User: The target is a DUF4258 domain-containing protein: MTELRYHMEPVMDLSDSVYYRNYRLTRHSIERYIERIGSDLGNMIADLDSSWLFDARNKRAARKVSASVYKSEQSGGWALTNGNAVFIVMPENKRHVIVTTLLMEGFK
The starting nanobody, numbered sequentially along its chain, is: EVQLVESGGGLVQAGGSLRLSCVASGIGANINYMAWYRQPPGNERDWVATILYENINYADSVKGRFTVSRDNAKNTLYLQMNSLEPEDTATYYCWDLSRQIWGQGTLVTVSS

Structure prediction before any mutation:
């Protein structure tokens, strides 16, 4: 039986990570979302729900954002985006982990 | 809807080889953005490989022994496993990065 749990609703653990669907949102990624996107956890969940796989050929992405995604991909990761927020995803041992959040345009 | 079905698991001796398949079916199915994971008995699921179209990356523990390939005409992703060790014993899963779905898994048992 797989222990990679699916959470229909966000659930916070004692380390302030949030589990949602097949993902773990780290405290760091939430802090970066709030700081860089200028919004809250509820909207982060909504943005994740509306996200699609980041295309490395995306011309709107700042070079720093594209470079960060590329670096993640070299370690087996990927990224999700809703056109504004970019969520860096790493295939860590227990879950698909959202390790940080970037702004597509690259400032903040 | 898209479905993923893994197959090819079984019993194999240490040092042996095995090839797993992951077949994607349904309208719009493809195998361009995928990952392989494995879950050893009694342990949590571990990452094995990520496939981003032509870019394929492997976990250090399998690098050089496992190779990903695919047959786009059959919408089938393969995991060729060579030089198998008892530590490779696990249920192997494929994951679709775009659709965010798992396959059902296929069990690989490596005997000493």
């Amino acid at each position: 039986m797989t222990e990679l749990r699916y959470h229909m609703e966000p659930v916070m653990d004692l380390s302030d990570s949030v589990y949602y669907r097949n993902y773990r949102l780290t405290r760091h990624s939430i802090e970066r979302y709030i700081e860089r996107i200028g919004s809250d956890l509820g909207n982060m969940i909504a943005d994740l729900d509306s996200s699609w796989l980041f295309d490395a050929r995306n011309k709107r992405a700042a070079r720093k954002v594209s470079a960060s995604v590329y670096k993640s991909e070299q370690s087996g990761g990927w990224a999700l985006t809703n056109g504004n927020a970019v969520f860096i995803v790493m295939p860590e041992n227990k879950r698909h982990v959202i390790v940080t959040t970037l702004l597509m345009e690259g400032f903040k | 809807e898209v479905q993923l079905v893994e197959s090819g698991g079984g019993l194999v001796q240490a040092g042996g080889s095995l090839r797993l398949s992951c077949v994607a079916s349904g309208i719009g199915a493809n195998i361009n953005y995928m990952a392989w994971y494995r879950q050893p008995p009694g342990n949590e699921r571990d990452w094995v490989a990520t496939i981003l179209y032509e870019n394929i990356n492997y976990a250090d523990s399998v690098k050089g022994r496992f190779t990903v390939s695919r047959d786009n005409a059959k919408n089938t992703l393969y995991l060729q496993m060579n030089s198998l060790e008892p530590e490779d014993t696990a249920t192997y899963y494929c994951w679709d990065l775009s659709r965010q779905i798992w396959g059902q898994g296929t069990l690989v048992t490596v005997s000493s």

Advisor: All structures and effects on binding described here come from computation, not from experiment.

User: What does L52Q, in CDR2, do?

Advisor: It is predicted to bind far better. The binder's Leu52 rests against target Glu73, whereas Gln52 hydrogen-bonds to the backbone of target Gly77, suggesting that this spot suits a polar side chain. Binder Trp95 also gains contact with target Trp78. This mutant becomes the best design so far.

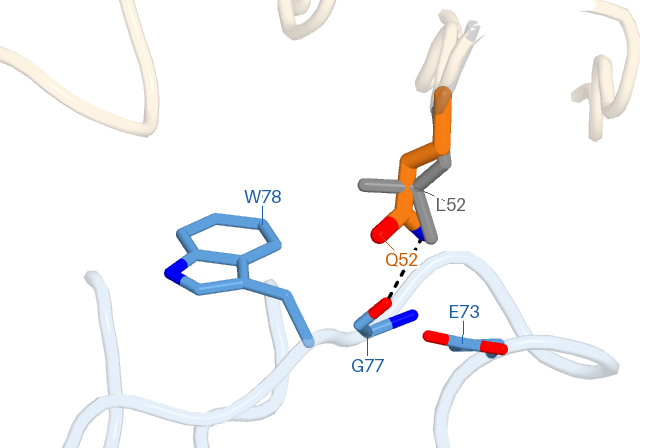
L52Q near target Glu73, Gly77 and Trp78, with the old side chain gray, the new one orange and target residues blue. In every panel, a dashed line is a polar contact in that particular model; the description keeps to bonds found in a majority of the models.

User: What about adding Y33S + M34A in CDR1, plus Q52H?

Advisor: The mutant is predicted to bind more tightly, and all three substitutions are kept. His52 trades the backbone bond for a hydrogen bond to target Glu73, and its ring lies against target Leu53 and Trp78. Ser33 only grazes Leu53, where tyrosine packed, and position 34 has no lasting contact either way. Histidine's mix of polarity and packing may help, but the credit cannot be divided.

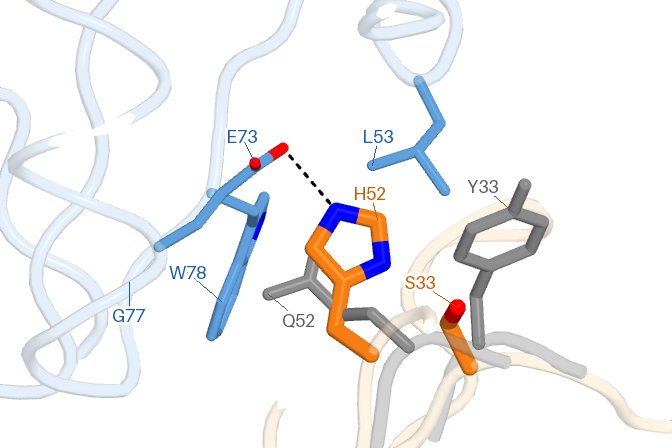
Q52H and Y33S beside target Leu53, Glu73 and Trp78.

User: And T50D + W95D + L97F?

Advisor: They are predicted to destabilize the complex severely, leaving no reliable pose. In the best design so far, CDR2's Thr50 bonds to the backbone of target Gly76, while CDR3's Trp95 and Leu97 both touch target Trp78. Burying aspartates there is probably costly, though no substitution is isolated.

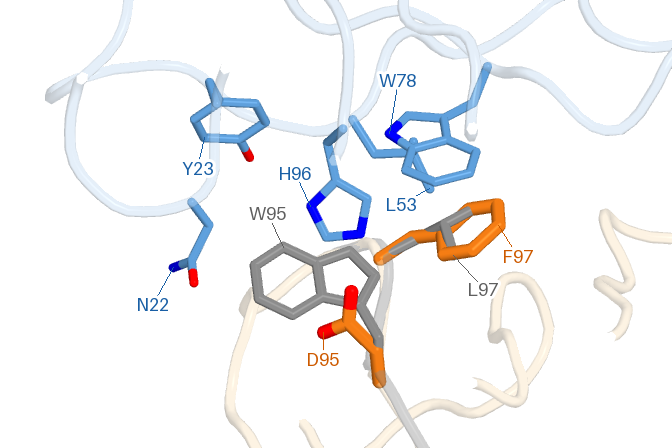
L97F and W95D laid onto the earlier pose, near target Asn22, Leu53, Trp78 and His96.

User: How does N55K + L97Q + Q100N fare?

Advisor: Predicted binding is much worse, with no dependable structure. CDR2's Asn55 hydrogen-bonds to target Gln74, Leu97 covers target Leu53 and Trp78, and CDR3's Gln100 bonds to target Tyr23 and Ser51. A shorter Asn100 may not reach, and Gln97 makes a hydrophobic contact polar, but either explanation is tentative.

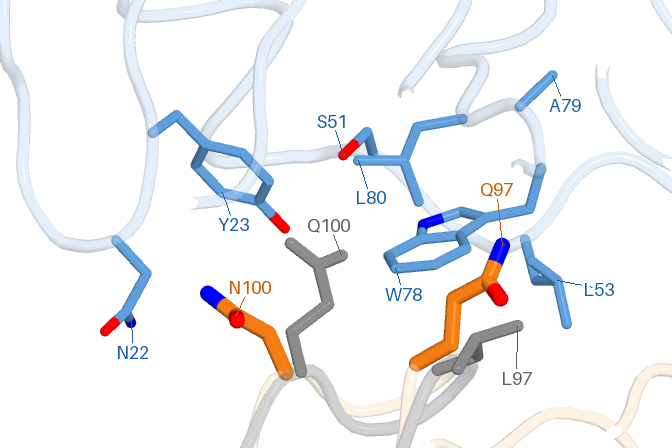
L97Q and Q100N placed on the earlier pose, near target Tyr23, Ser51, Leu53 and Trp78.

User: What happens with H52F + S98R?

Advisor: This pair is predicted to bind far more weakly, and no convincing pose emerges. Phenylalanine keeps a ring at 52 but cannot hydrogen-bond to target Glu73. In CDR3, a bulky arginine replaces the small Ser98 that sits against target Leu53. Either could be responsible.

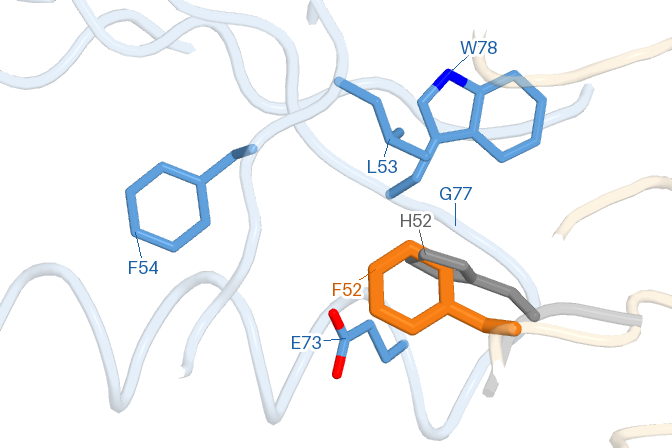
H52F beside target Leu53, Glu73 and Trp78.

User: What about H52S + Y53N + L97N?

Advisor: The complex is predicted to be greatly destabilized, and its geometry is uncertain. The mutant gives up the His52 ring, the Leu97 side chain, and CDR2's Tyr53, which bonds to the backbone of target Phe54 and Ala56. Small polar replacements plausibly leave too much of the surface around target Trp78 uncovered.

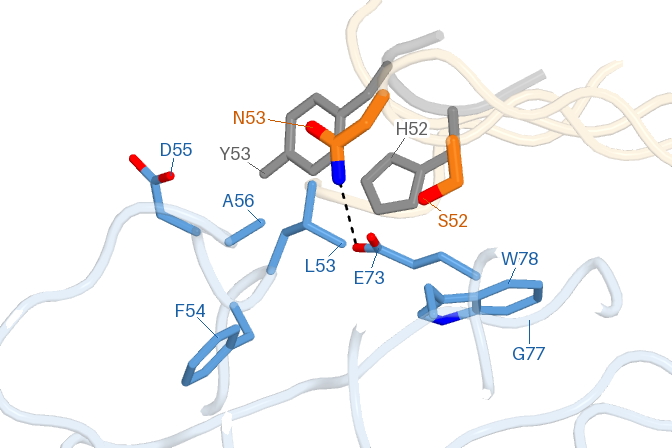
H52S and Y53N near target Phe54, Ala56, Glu73 and Trp78.

User: And Y53G + N57R, both in CDR2?

Advisor: Together they are predicted to bind better, giving a new best design so far. Gly53 loses tyrosine's contacts. Asn57 bonded to the backbone of target Glu73, while the longer Arg57 lies along target Gly76 and Pro91. The binder shifts: Thr50 leaves Gly76, and framework Tyr37 gains contacts with target Asn22 and Arg95. The benefit may come from this new seating, which neither substitution can claim alone.

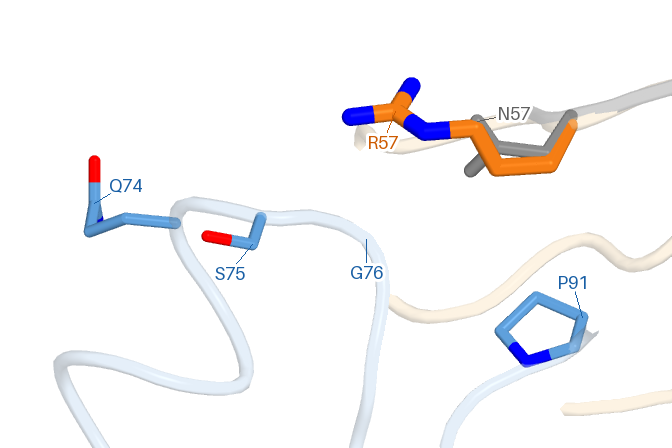
N57R near target Gly76 and Pro91, with the old binder laid onto the new pose.

User: What does R57D do to that design?

Advisor: It is predicted to bind much more weakly. Asp57 hydrogen-bonds to the backbone of target Gly76 but does not reach Pro91. The bonds from binder Tyr37 to target Asn22 and from binder Trp47 to the backbone of target Lys94 also disappear. Arginine's length, and possibly its charge, seems to support these framework contacts.

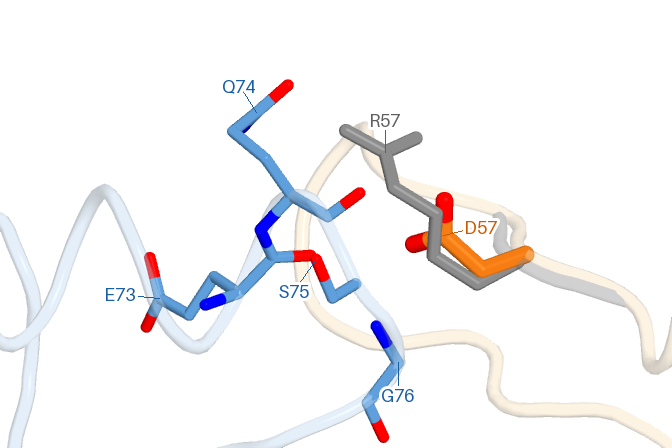
R57D near target Ser75 and Gly76, with the old binder laid onto the new pose.

User: How about L97V?

Advisor: Valine is predicted to bind worse. Like leucine, it touches target Trp78, but neighboring binder Trp95 loses contact with target Tyr23. The shorter, branched side chain may fill the space less well.

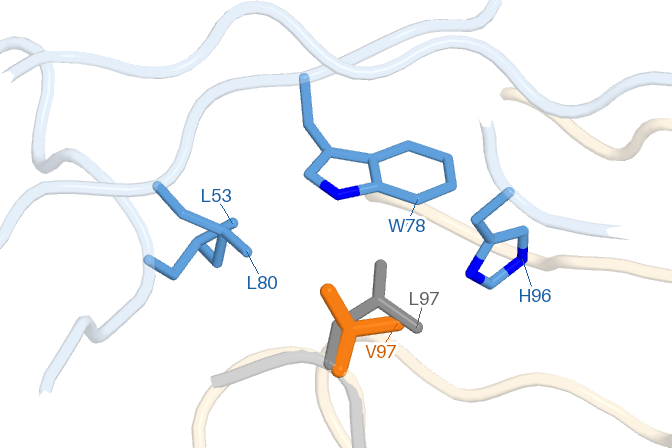
L97V beside target Leu53, Trp78 and Leu80.

User: And L97Q by itself?

Advisor: This substitution is predicted to destabilize the complex sharply, with no trustworthy pose remaining. Glutamine is close to leucine in size, so its polar amide is the likely problem against the ring of target Trp78.

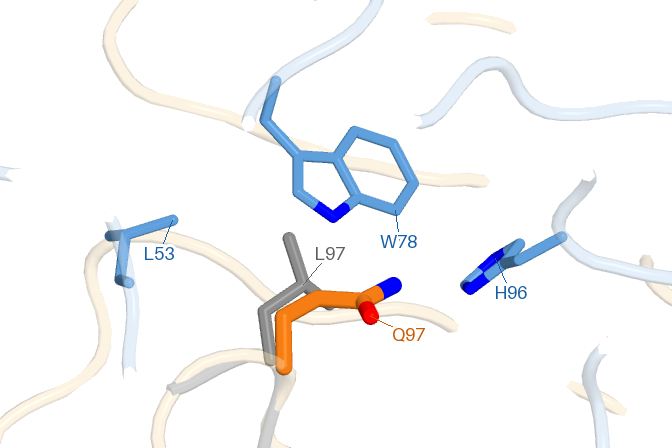
L97Q beside target Leu53, Trp78 and His96.

User: What comes of N55R + R57N + S98R?

Advisor: The mutant is predicted to bind far worse. Arg55 replaces a bond to the backbone of target Glu73 with a salt bridge to its side chain, and also bonds to target Tyr70. However, Asn57 misses target Pro91, and Arg98 loses serine's bond to the backbone of target Leu53. The binder moves, pulling its Tyr37 off target Asn22 and Arg95, which may outweigh the gains.

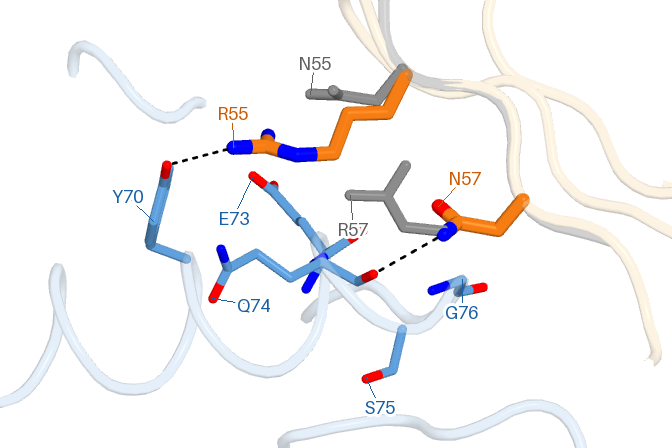
R57N and N55R near target Tyr70, Glu73 and Gly76, with the old binder laid onto the new pose.

User: What does S33A do?

Advisor: Predicted binding is much weaker. Serine and alanine both merely brush target Leu53, so direct contacts do not explain it. Binder His52 loses its bond to target Glu73 and its contact with Leu53, hinting that the serine hydroxyl helps position it.

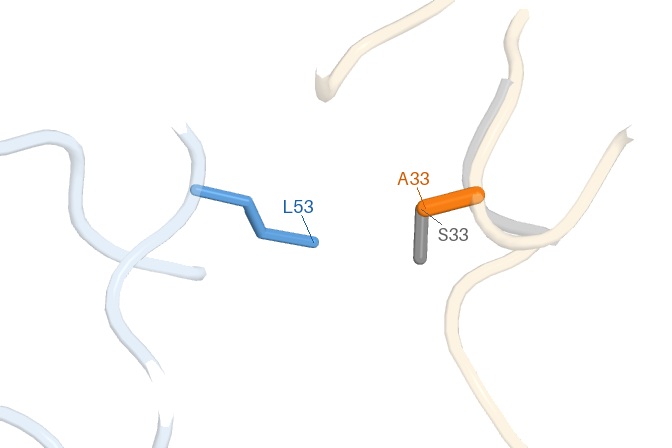
S33A beside target Leu53.

User: What about N55R alone?

Advisor: It is predicted to destabilize the complex substantially. Arg55 again forms a salt bridge with target Glu73 in place of asparagine's backbone bond, and again the binder shifts, its Tyr37 leaving target Asn22 and Arg95. An attractive local pairing apparently does not repay the loss of the overall fit.

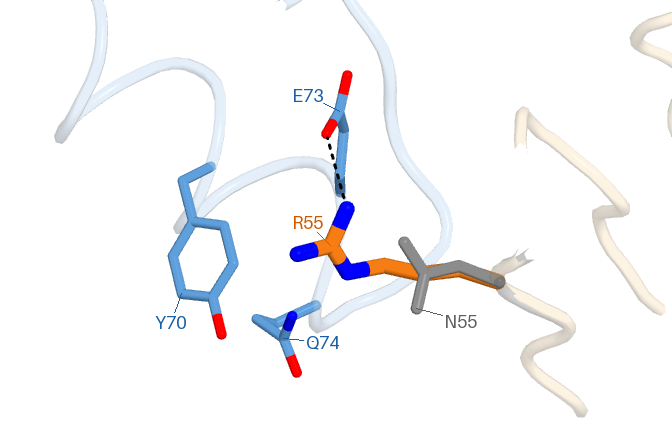
N55R near target Tyr70 and Glu73, with the old binder laid onto the new pose.

User: And R57H?

Advisor: Histidine is predicted to bind far more weakly. It bonds to the backbone of target Gln74 and touches Gly76, but falls short of Pro91. The pose changes, and binder Tyr37 loses the same partners. Like aspartate and asparagine, histidine seems to lack the reach needed here.

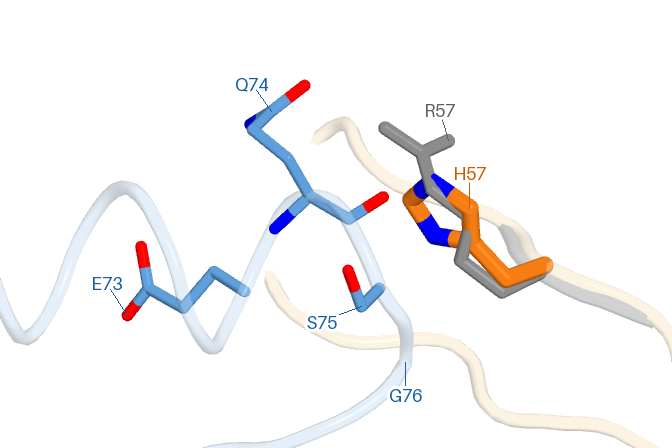
R57H near target Gln74 and Gly76, with the old binder laid onto the new pose.

User: How does T50P + S98N turn out?

Advisor: It is predicted to bind much worse, with no credible pose. In the best design so far, Thr50 touches target Trp78 and hydrogen-bonds to target His96. Proline lacks that hydroxyl and may distort the strand, while Asn98 could disturb serine's fit against target Leu53. Their effects cannot be separated.

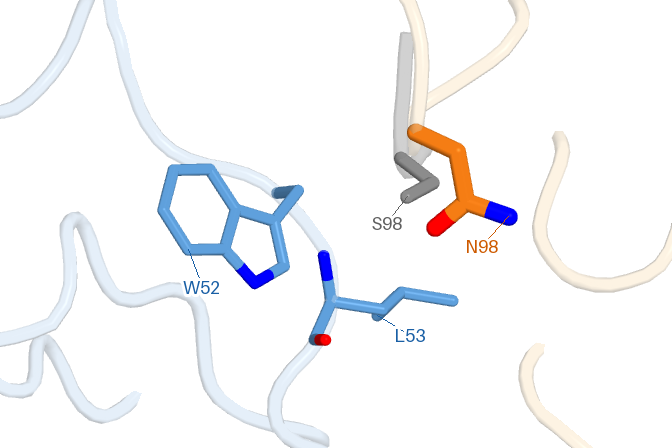
S98N laid onto the earlier pose, beside target Trp52 and Leu53.

User: What about A35S + L97I + S98R?

Advisor: This combination is predicted to bind worse. In CDR1, Ala35 hardly reaches target His96, whereas Ser35 hydrogen-bonds to it, but binder Thr50 loses its own bond to that histidine. Ile97 still touches target Trp78, and Arg98 touches target Leu53 without serine's backbone bond. The new bond seemingly fails to offset those lost.

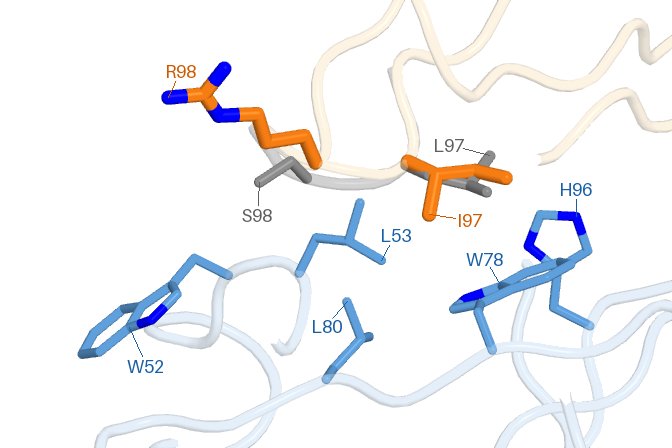
L97I and S98R near target Trp52, Leu53 and Trp78.

User: Which design is best overall?

Advisor: The one carrying Y33S + M34A + L52H + Y53G + N57R. It is predicted to bind far better than the starting nanobody, and its modelled interface is confident.

Its sequence is: EVQLVESGGGLVQAGGSLRLSCVASGIGANINSAAWYRQPPGNERDWVATIHGENIRYADSVKGRFTVSRDNAKNTLYLQMNSLEPEDTATYYCWDLSRQIWGQGTLVTVSS

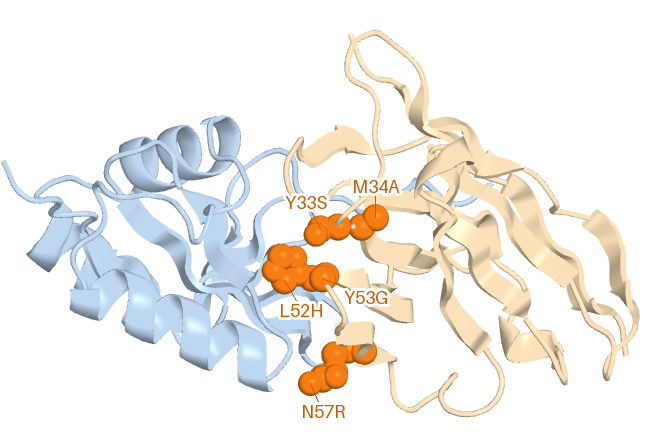
The final complex, with the target pale blue, the binder pale orange and side chains that differ from the start as orange spheres.

User: What does this target want from a binder?

Advisor: The predictions favor covering target Trp78 with a hydrophobic residue at binder position 97, preferably leucine. They favor histidine at 52, which packs against target Leu53 and Trp78 while bonding to Glu73, with serine retained at 33. Position 57 prefers a long arginine reaching target Pro91, and 55 prefers asparagine bonded to the Glu73 backbone.

The binder's Thr50, Ser98 and Gln100 supply hydrogen bonds and Trp95 supplies aromatic packing, though these were changed only in combinations. The framework also contributes: Tyr37 bonds to target Asn22 and His96, Trp47 and Trp102 add packing, and Glu44 and Asp46 pair with target Arg95 and Lys94.

The predictions disfavor a polar residue at 97, shorter side chains at 57, alanine at 33 and arginine at 55. More broadly, they argue against gaining a local hydrogen bond or salt bridge at the cost of the pose that holds binder Tyr37 against target Asn22.